The binder covered a patch of β-strands and neighbouring loops on its target, a DUF4265 domain-containing protein from Catellatospora. This surface mixed oily and aromatic side chains with polar and charged ones. All structures and outcomes here were computed, and real binding may differ.

Target: MFELDEDPNRIALAYREEDGQVFREIVAARRLPGGLIELLSSPGLVMGCAEGDVIILEGMGFQVVRRGPNLCVQAYADPQFTDEVIDRFTAAFAGIGGRVDAPEHRQFVVVTVAADAGTGAVEAIMEELAAGVPGLEWQFGNAAH

Starting 70-residue minibinder: MTDEEVIAAGKKFEDALDNKEPLEVVKALHKEAMKEFSKKDPSMDGNPELQGVLVRLFMKYKRFMKEQAQ

Modelled complex:
Amino acid sequence: MFELDEDPNRIALAYREEDGQVFREIVAARRLPGGLIELLSSPGLVMGCAEGDVIILEGMGFQVVRRGPNLCVQAYADPQFTDEVIDRFTAAFAGIGGRVDAPEHRQFVVVTVAADAGTGAVEAIMEELAAGVPGLEWQFGNAAH
Amino acid sequence: MTDEEVIAAGKKFEDALDNKEPLEVVKALHKEAMKEFSKKDPSMDGNPELQGVLVRLFMKYKRFMKEQAQ
């Protein structure tokens, strides 16, 4: 543990700024020489990156200096995801090797999948899931369509 | 300020969103709640429990504001 709860395997990335207030998401990461940071998980809130990307911090944001091999999907439900729905995400993405992560509070789900699977395959899966989950909102976190 | 007080401010805001209160009331409560939540989110370590509440509030507020614009 760093002196003030600094962990070499975690970083805080800003995902929102409102009225001079900055809100940050903690993301698993590995620090590399030269100020480089490799993401070890895909964020649920931060846009523009995914697991496996190498970034450098700039001001309150970051720059991706090397894109990794993954796409990520960020999904939101109201009031929260149930374990049943998370299990459906897990089953649906298993066939293309996607990994589903959800924090204990269940406010979002993140899916990390190899970019080689293609956005079309991911879109098809998400459309099927959205049909069964009222109020589901989702987006790619790091891919241009 | 205690976690309980921040949660109470968040609940007041959430109730206003759920009840579809007037825009000016919702905006005032949003500003108040975000101020209190920001005190609990220091730059290096967010509170995971409170982060869940905050995410829910952001999503509800986003939906409310989208409905107001339509």

At the start, the binder's second helix hydrogen-bonded through His30 to target Glu18 and through Ser38 to target Gln21. Binder Met34, Ser38, Leu54 and Phe58 gathered around target Phe23. On the binder's third helix, Val55 lay against target Leu45 and Gln107, Met59 rested on Tyr76, and Arg63 paired with Glu137. Every substitution below was made in the binder, on the running best.

## Mutant 1: V55R

What V55R did, basically, was sharply reduce predicted binding. Val55 had nestled against target Leu45 and Gln107, whereas the arginine mutant could not be placed reliably on the target. A long, charged side chain probably did not suit this partly oily spot. The starting design remained the running best.

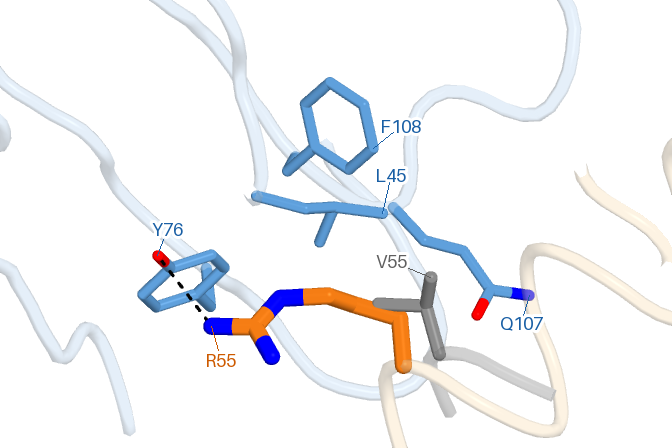
V55R near target Leu45, Tyr76, Gln107 and Phe108, with the old side chain gray, the new one orange and target residues blue. Only one of the repeated predictions is pictured each time, with dashes for its possible hydrogen bonds; the text follows the consensus of the predictions, so the two can differ.

## Mutant 2: P42Y

The P42Y substitution enhanced predicted affinity for the target. Pro42, in the loop between the second and third helices, had made no lasting contact. Tyr42 lay against target Glu25, Leu45 and Phe108, hydrogen-bonded to His105, and formed backbone-to-backbone hydrogen bonds with Arg24 and Ile26.

The binder shifted, bringing its Asp41 and Ser43 onto target Ile26 and its Met44 onto Pro103, while Leu54 left target Phe23 and Val55 left Leu45. Proline has no backbone NH to donate, so replacing it plausibly let the loop pair with the target's strand while adding a ring to bury. This mutant became the running best.

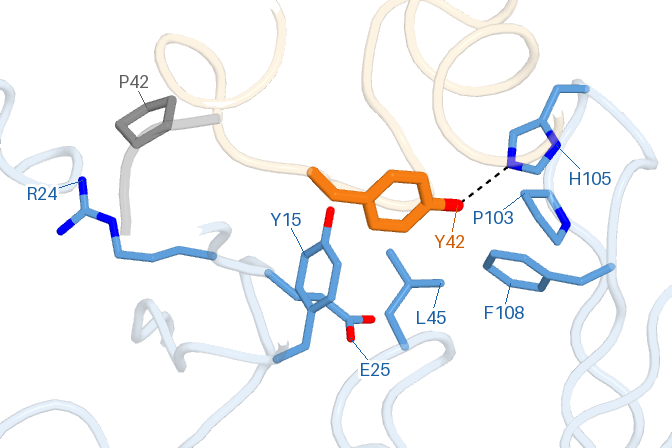
P42Y among target Arg24, Glu25, Leu45, His105 and Phe108, with the old binder laid onto the new pose.

## Mutant 3: Y42F+R56K+F58Y+K62L

Y42F+R56K+F58Y+K62L yielded a binder predicted to grip the target far less firmly than the running best. Phe42 kept the backbone pairing and packing but, lacking a hydroxyl, lost the hydrogen bond to target His105. On the third helix, Lys56 only grazed target Gln107, where arginine had packed, and Tyr58 traded target Tyr15 and Phe23 for Leu45. Position 62 lost a faint contact with target Glu137. Any of these could have contributed, and none was kept.

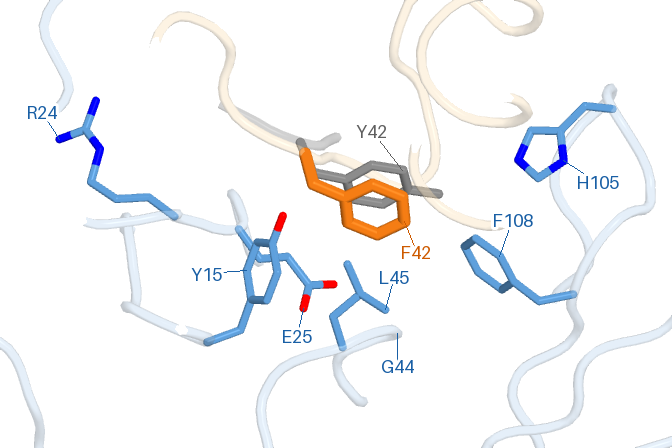
Y42F among target Arg24, Glu25, Leu45, His105 and Phe108.

## Mutant 4: M34V

In the model, M34V basically left binding as it was. Valine on the second helix touched target Glu18 and Phe23 just as methionine had, and binder Leu54 returned to Phe23. A smaller hydrophobic side chain apparently sufficed here, but with no clear gain, Met34 stayed.

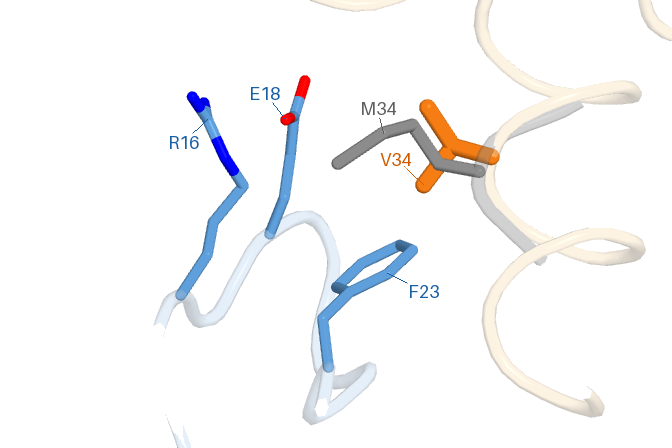
M34V beside target Arg16, Glu18 and Phe23.

## Mutant 5: H30Y

The H30Y substitution raised the computed affinity. In the running best, His30 on the second helix only brushed target Glu18. Tyr30 both packed against it and hydrogen-bonded to it, probably because its hydroxyl could reach the carboxylate. Although binder Pro48 lost touch with target His105, H30Y was carried forward.

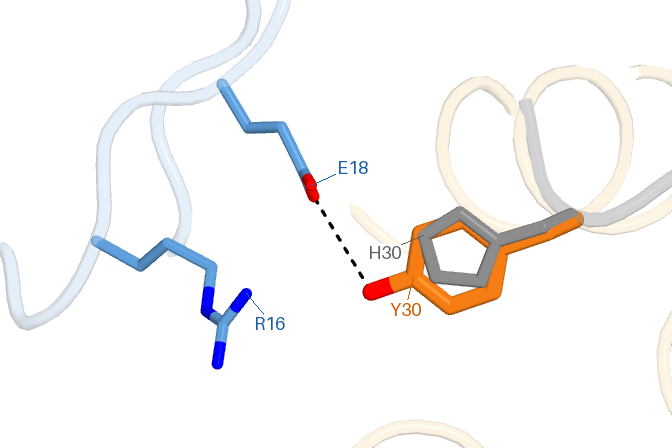
H30Y beside target Arg16 and Glu18.

## Mutant 6: Y30W+M34F

Y30W+M34F gave a binder with a much weaker predicted grip than the running best. Trp30 abandoned target Glu18 for Phe23, while Phe34 spread from Phe23 onto Gln21 and Val22. Salt bridges from binder Asp41 to target Arg24 and from binder Lys62 to target Glu137 disappeared, though Arg63 picked up Glu137. Larger rings on adjacent helical turns may have crowded the strand. The pair was discarded.

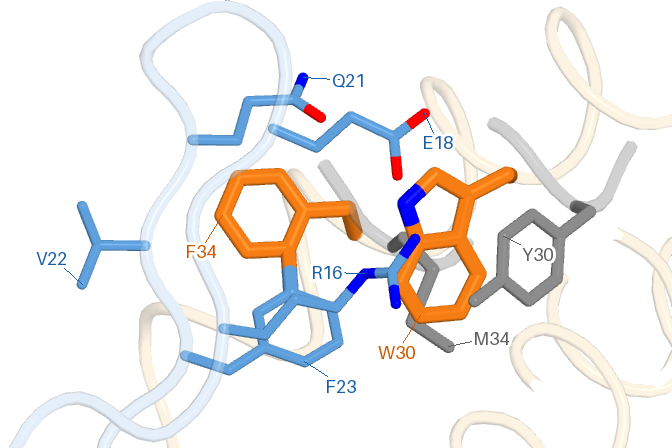
Y30W+M34F near target Glu18, Gln21, Val22 and Phe23.

## Mutant 7: Y30W+K35H+D45E+R63K

What Y30W+K35H+D45E+R63K did was cut predicted binding heavily. This time Trp30 kept the hydrogen bond to target Glu18, and His35 stayed as marginal to Gln21 as lysine had been. However, loop residue Glu45 failed to keep aspartate's salt bridge to target Arg10, and Lys63 lost arginine's to Asp78. The binder moved, and its Asp41 left target Arg24 and Ile26. Preserving charge had not preserved the pairings, though no single cause could be isolated. The running best was unchanged.

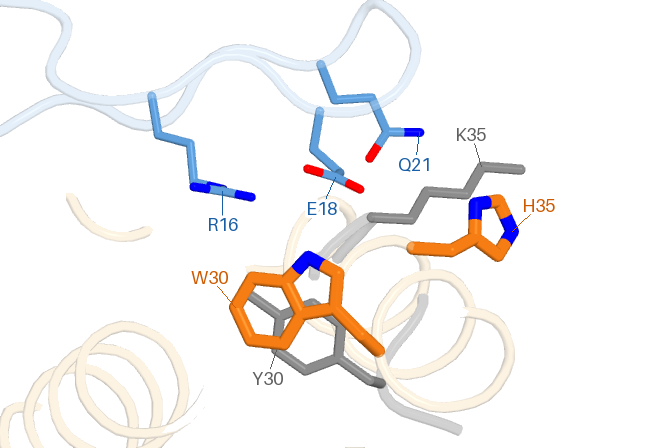
Y30W and K35H near target Arg16, Glu18 and Gln21.

## Mutant 8: A9K+F58L

The A9K+F58L substitutions improved predicted affinity. Position 9, on the first helix, stayed clear of the target. Leu58 retained target Arg16 but gave up phenylalanine's contacts with Tyr15 and Phe23. Binder Pro48 regained target His105, and Arg63 replaced Lys62 as the partner of target Glu137. The smaller leucine may have let the third helix settle better, but the contacts offered no clear explanation, and Lys9 could have contributed. Both entered the running best.

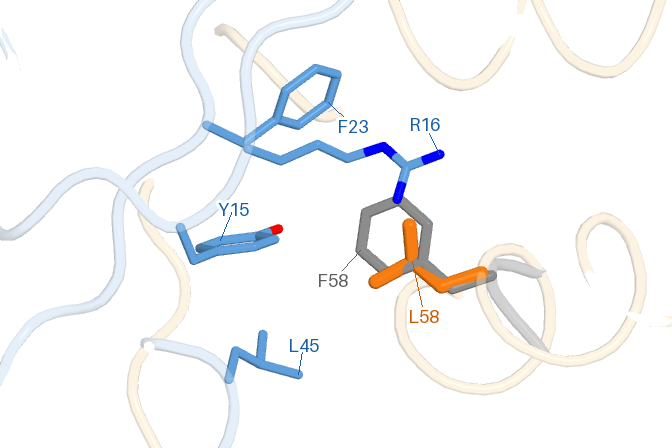
F58L among target Tyr15, Arg16, Phe23 and Leu45.

## Mutant 9: F37Y+R63G

F37Y+R63G yielded a binder expected to hold the target about as firmly as the running best. Tyr37 skimmed target Phe23, as phenylalanine had. Gly63 removed the salt bridges to target Asp78 and Glu137, while binder Leu58 gained target Leu45 and Val55 lost Tyr76. Those bridges were perhaps worth little, as is common where water competes for the charges, or other changes offset them. Neither substitution was adopted.

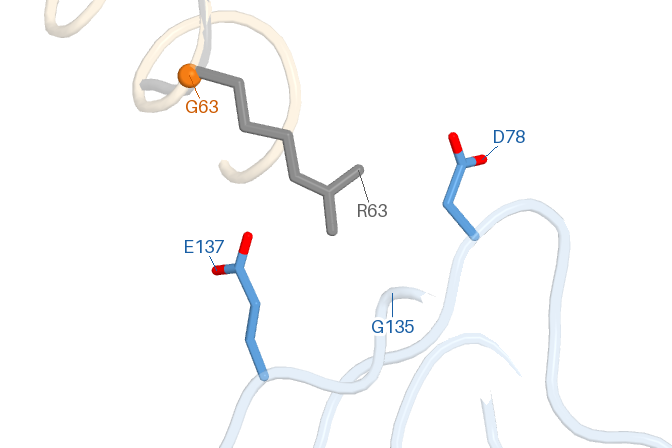
R63G near target Asp78, Gly135 and Glu137.

## Mutant 10: K35Q+V55N

K35Q+V55N, put simply, greatly weakened modelled binding. Gln35 made closer contact with target Gln21 than lysine had. Asn55 hydrogen-bonded to target Gln107 but surrendered valine's packing on Tyr76 and Phe108, and binder Ser38, Tyr42 and Met44 also lost some packing. Together with V55R, this suggested that position 55 needed a nonpolar side chain, although K35Q was not tested alone. Both were dropped.

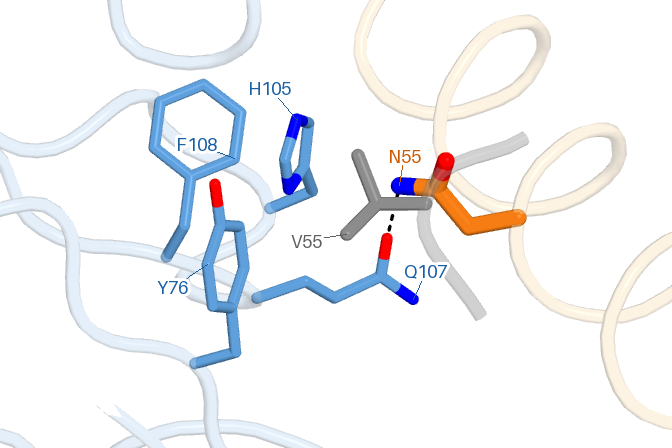
V55N among target Tyr76, His105, Gln107 and Phe108.

## Mutant 11: S43Y

The S43Y substitution greatly reduced predicted affinity. Ser43 had hydrogen-bonded to target Arg10 and lain against Ile26, whereas tyrosine touched Met1 instead. The binder shifted, and its neighbouring Tyr42 lost the backbone bond to target Arg24 and the packing on Glu25. The bulky ring seemingly pried the loop from the strand, a cost that new contacts between binder Gln51 and target His105 did not cover. Ser43 was retained.

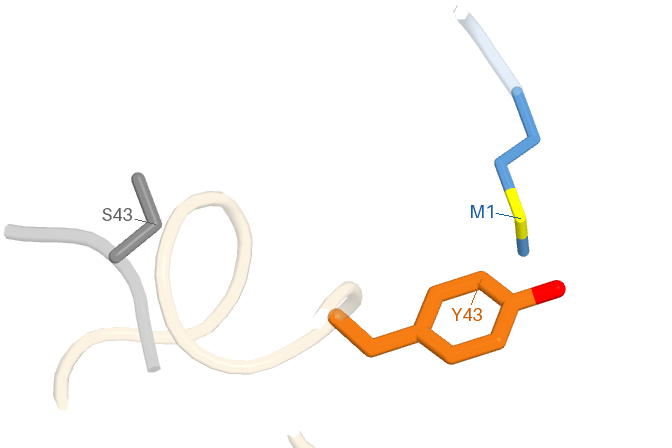
S43Y beside target Met1, with the old binder laid onto the new pose.

## Mutant 12: F37I+Y42I+P48T+L58Y

F37I+Y42I+P48T+L58Y produced a far looser predicted grip than that of the running best. Ile42 lost tyrosine's whole network, backbone bonds included, and merely brushed target Ile26. Ile37 lost a light contact with target Phe23, Thr48 kept proline's contacts with Glu104 and His105, and Tyr58 added Tyr15 and Leu45. Binder Tyr30 also lost its hydrogen bond to target Glu18. Position 42 was the likeliest cause, though it was not isolated, and the mutant was set aside.

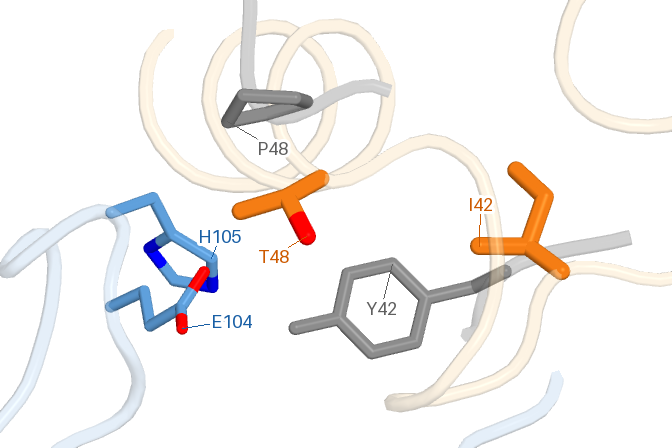
Y42I and P48T with target Glu104 and His105, the old binder laid onto the new pose.

## Mutant 13: L54V+R56I+L58H+R63N

What L54V+R56I+L58H+R63N did, basically, was lower predicted binding drastically. These third-helix positions had respectively grazed target Tyr15 and Leu45, packed against Gln107, packed against Arg16, and paired with Asp78 and Glu137. The mutant had no dependable placement on the target, so the loss could not be traced to particular contacts. The running best stood.

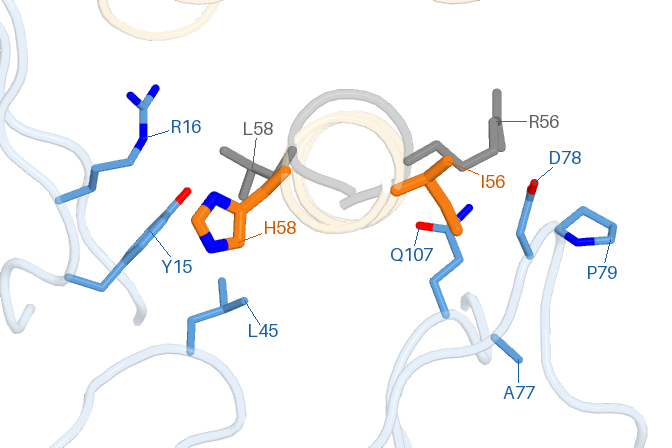
L58H and R56I near target Tyr15, Arg16, Leu45, Asp78 and Gln107.

## Mutant 14: V53L

The V53L substitution lowered the expected affinity. Neither side chain at this third-helix position made steady contact with the target, yet binder Leu58 came away from target Arg16. Leucine may have altered packing within the binder, but the contacts did not establish this. Val53 stayed.

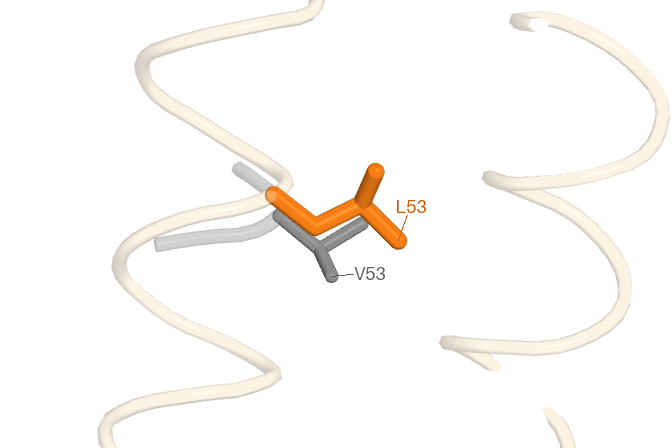
V53L, with no target residue close enough to be drawn.

## Mutant 15: S38T

S38T yielded a binder that, in the model, gripped less firmly than the running best. Threonine on the second helix kept serine's packing on target Gln21 and Phe23 but lost the hydrogen bond to Gln21. Its extra methyl group may have turned the hydroxyl away. Binder Met44 also left target Val110, although Phe37 and Leu58 gained some packing. Serine was kept.

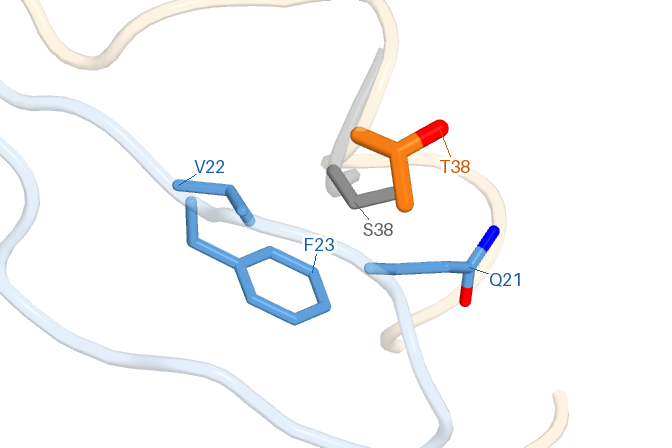
S38T beside target Gln21, Val22 and Phe23.

## Mutant 16: Y30F+K60R

Y30F+K60R essentially reduced predicted binding. Tyr30 had by now been hydrogen-bonding to both target Arg16 and Glu18, whereas Phe30 only skimmed Arg16. Arg60, on the third helix, lost lysine's faint contact with target Asp78. The missing hydroxyl was the more plausible cause, though the substitutions were not separated. Neither was carried forward.

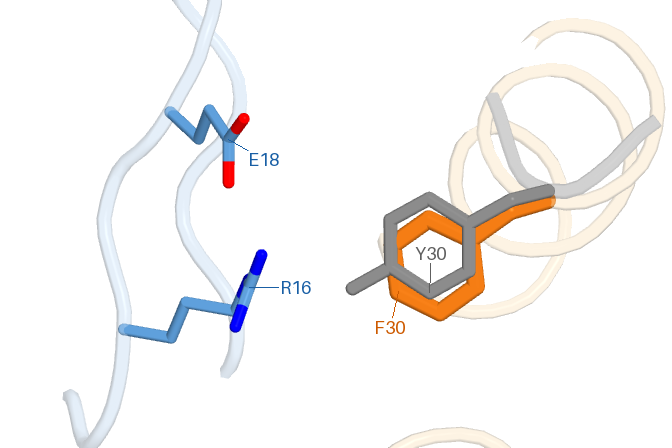
Y30F beside target Arg16 and Glu18.

## Mutant 17: V6T+V25K+Y30N+Q51M

The V6T+V25K+Y30N+Q51M substitutions enhanced predicted affinity for the target. Asn30 kept the hydrogen bond to target Glu18, without tyrosine's packing or its bond to Arg16. Positions 6 and 25, on the first and second helices, remained off the interface, and Met51 only brushed target His105, like glutamine before it. Binder Leu58 gained target Leu45, while Pro48 left His105 and Val55 left Tyr76. A ring at position 30 was apparently dispensable, but the contacts did not explain the gain. All four were kept.

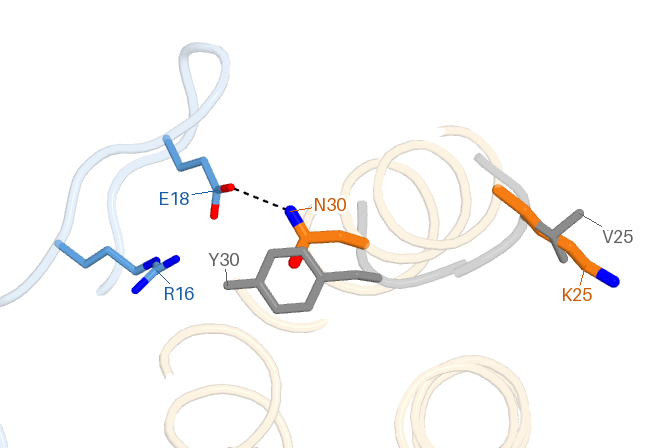
Y30N and V25K, shown with target Arg16 and Glu18.

## The resulting design

The overall best carried V6T+A9K+V25K+H30N+P42Y+Q51M+F58L. It had a confidently modelled interface and was predicted to bind far better than the starting design.

Final sequence: MTDEETIAKGKKFEDALDNKEPLEKVKALNKEAMKEFSKKDYSMDGNPELMGVLVRLLMKYKRFMKEQAQ

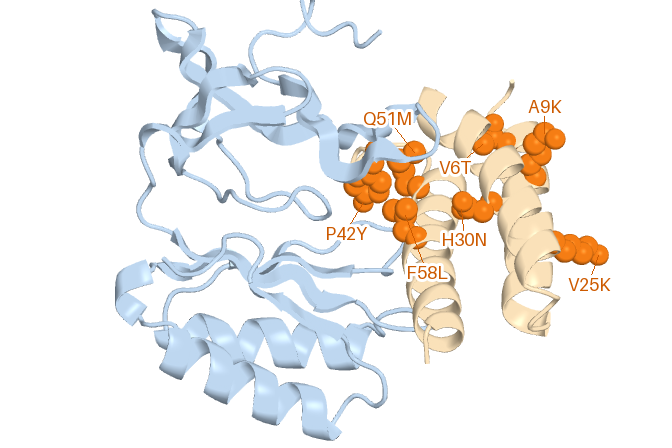
The whole final complex, with the target pale blue, the binder pale orange and side chains that differ from the start as orange spheres.

## What this target wanted from a binder

The predictions favored a binder loop paired with the target's backbone at Arg24 and Ile26. Tyrosine suited binder position 42, packing against target Leu45 and Phe108 and hydrogen-bonding to His105. Beside it, the small Ser43 fitted against target Ile26, and Met44 covered Pro103, Phe108 and Val110.

On the binder's second helix, the predictions favored asparagine or tyrosine at 30 to hydrogen-bond to target Glu18, methionine or valine at 34 against Phe23, and serine at 38 for Gln21. On the third, they favored modest nonpolar side chains: Val55 against target Gln107 and Phe108, and Leu58 against Tyr15, Arg16 and Leu45. Binder Met59 rested on target Tyr76 but was never varied, and the salt bridges of Arg63 appeared expendable.

The clearest changes to avoid, each predicted to weaken binding on its own, were arginine at 55, tyrosine at 43, threonine at 38 and leucine at 53. Tryptophan or phenylalanine at 30, phenylalanine or isoleucine at 42, asparagine at 55, and tyrosine or histidine at 58 were also disfavored, but only in combinations, so the evidence against them was weaker.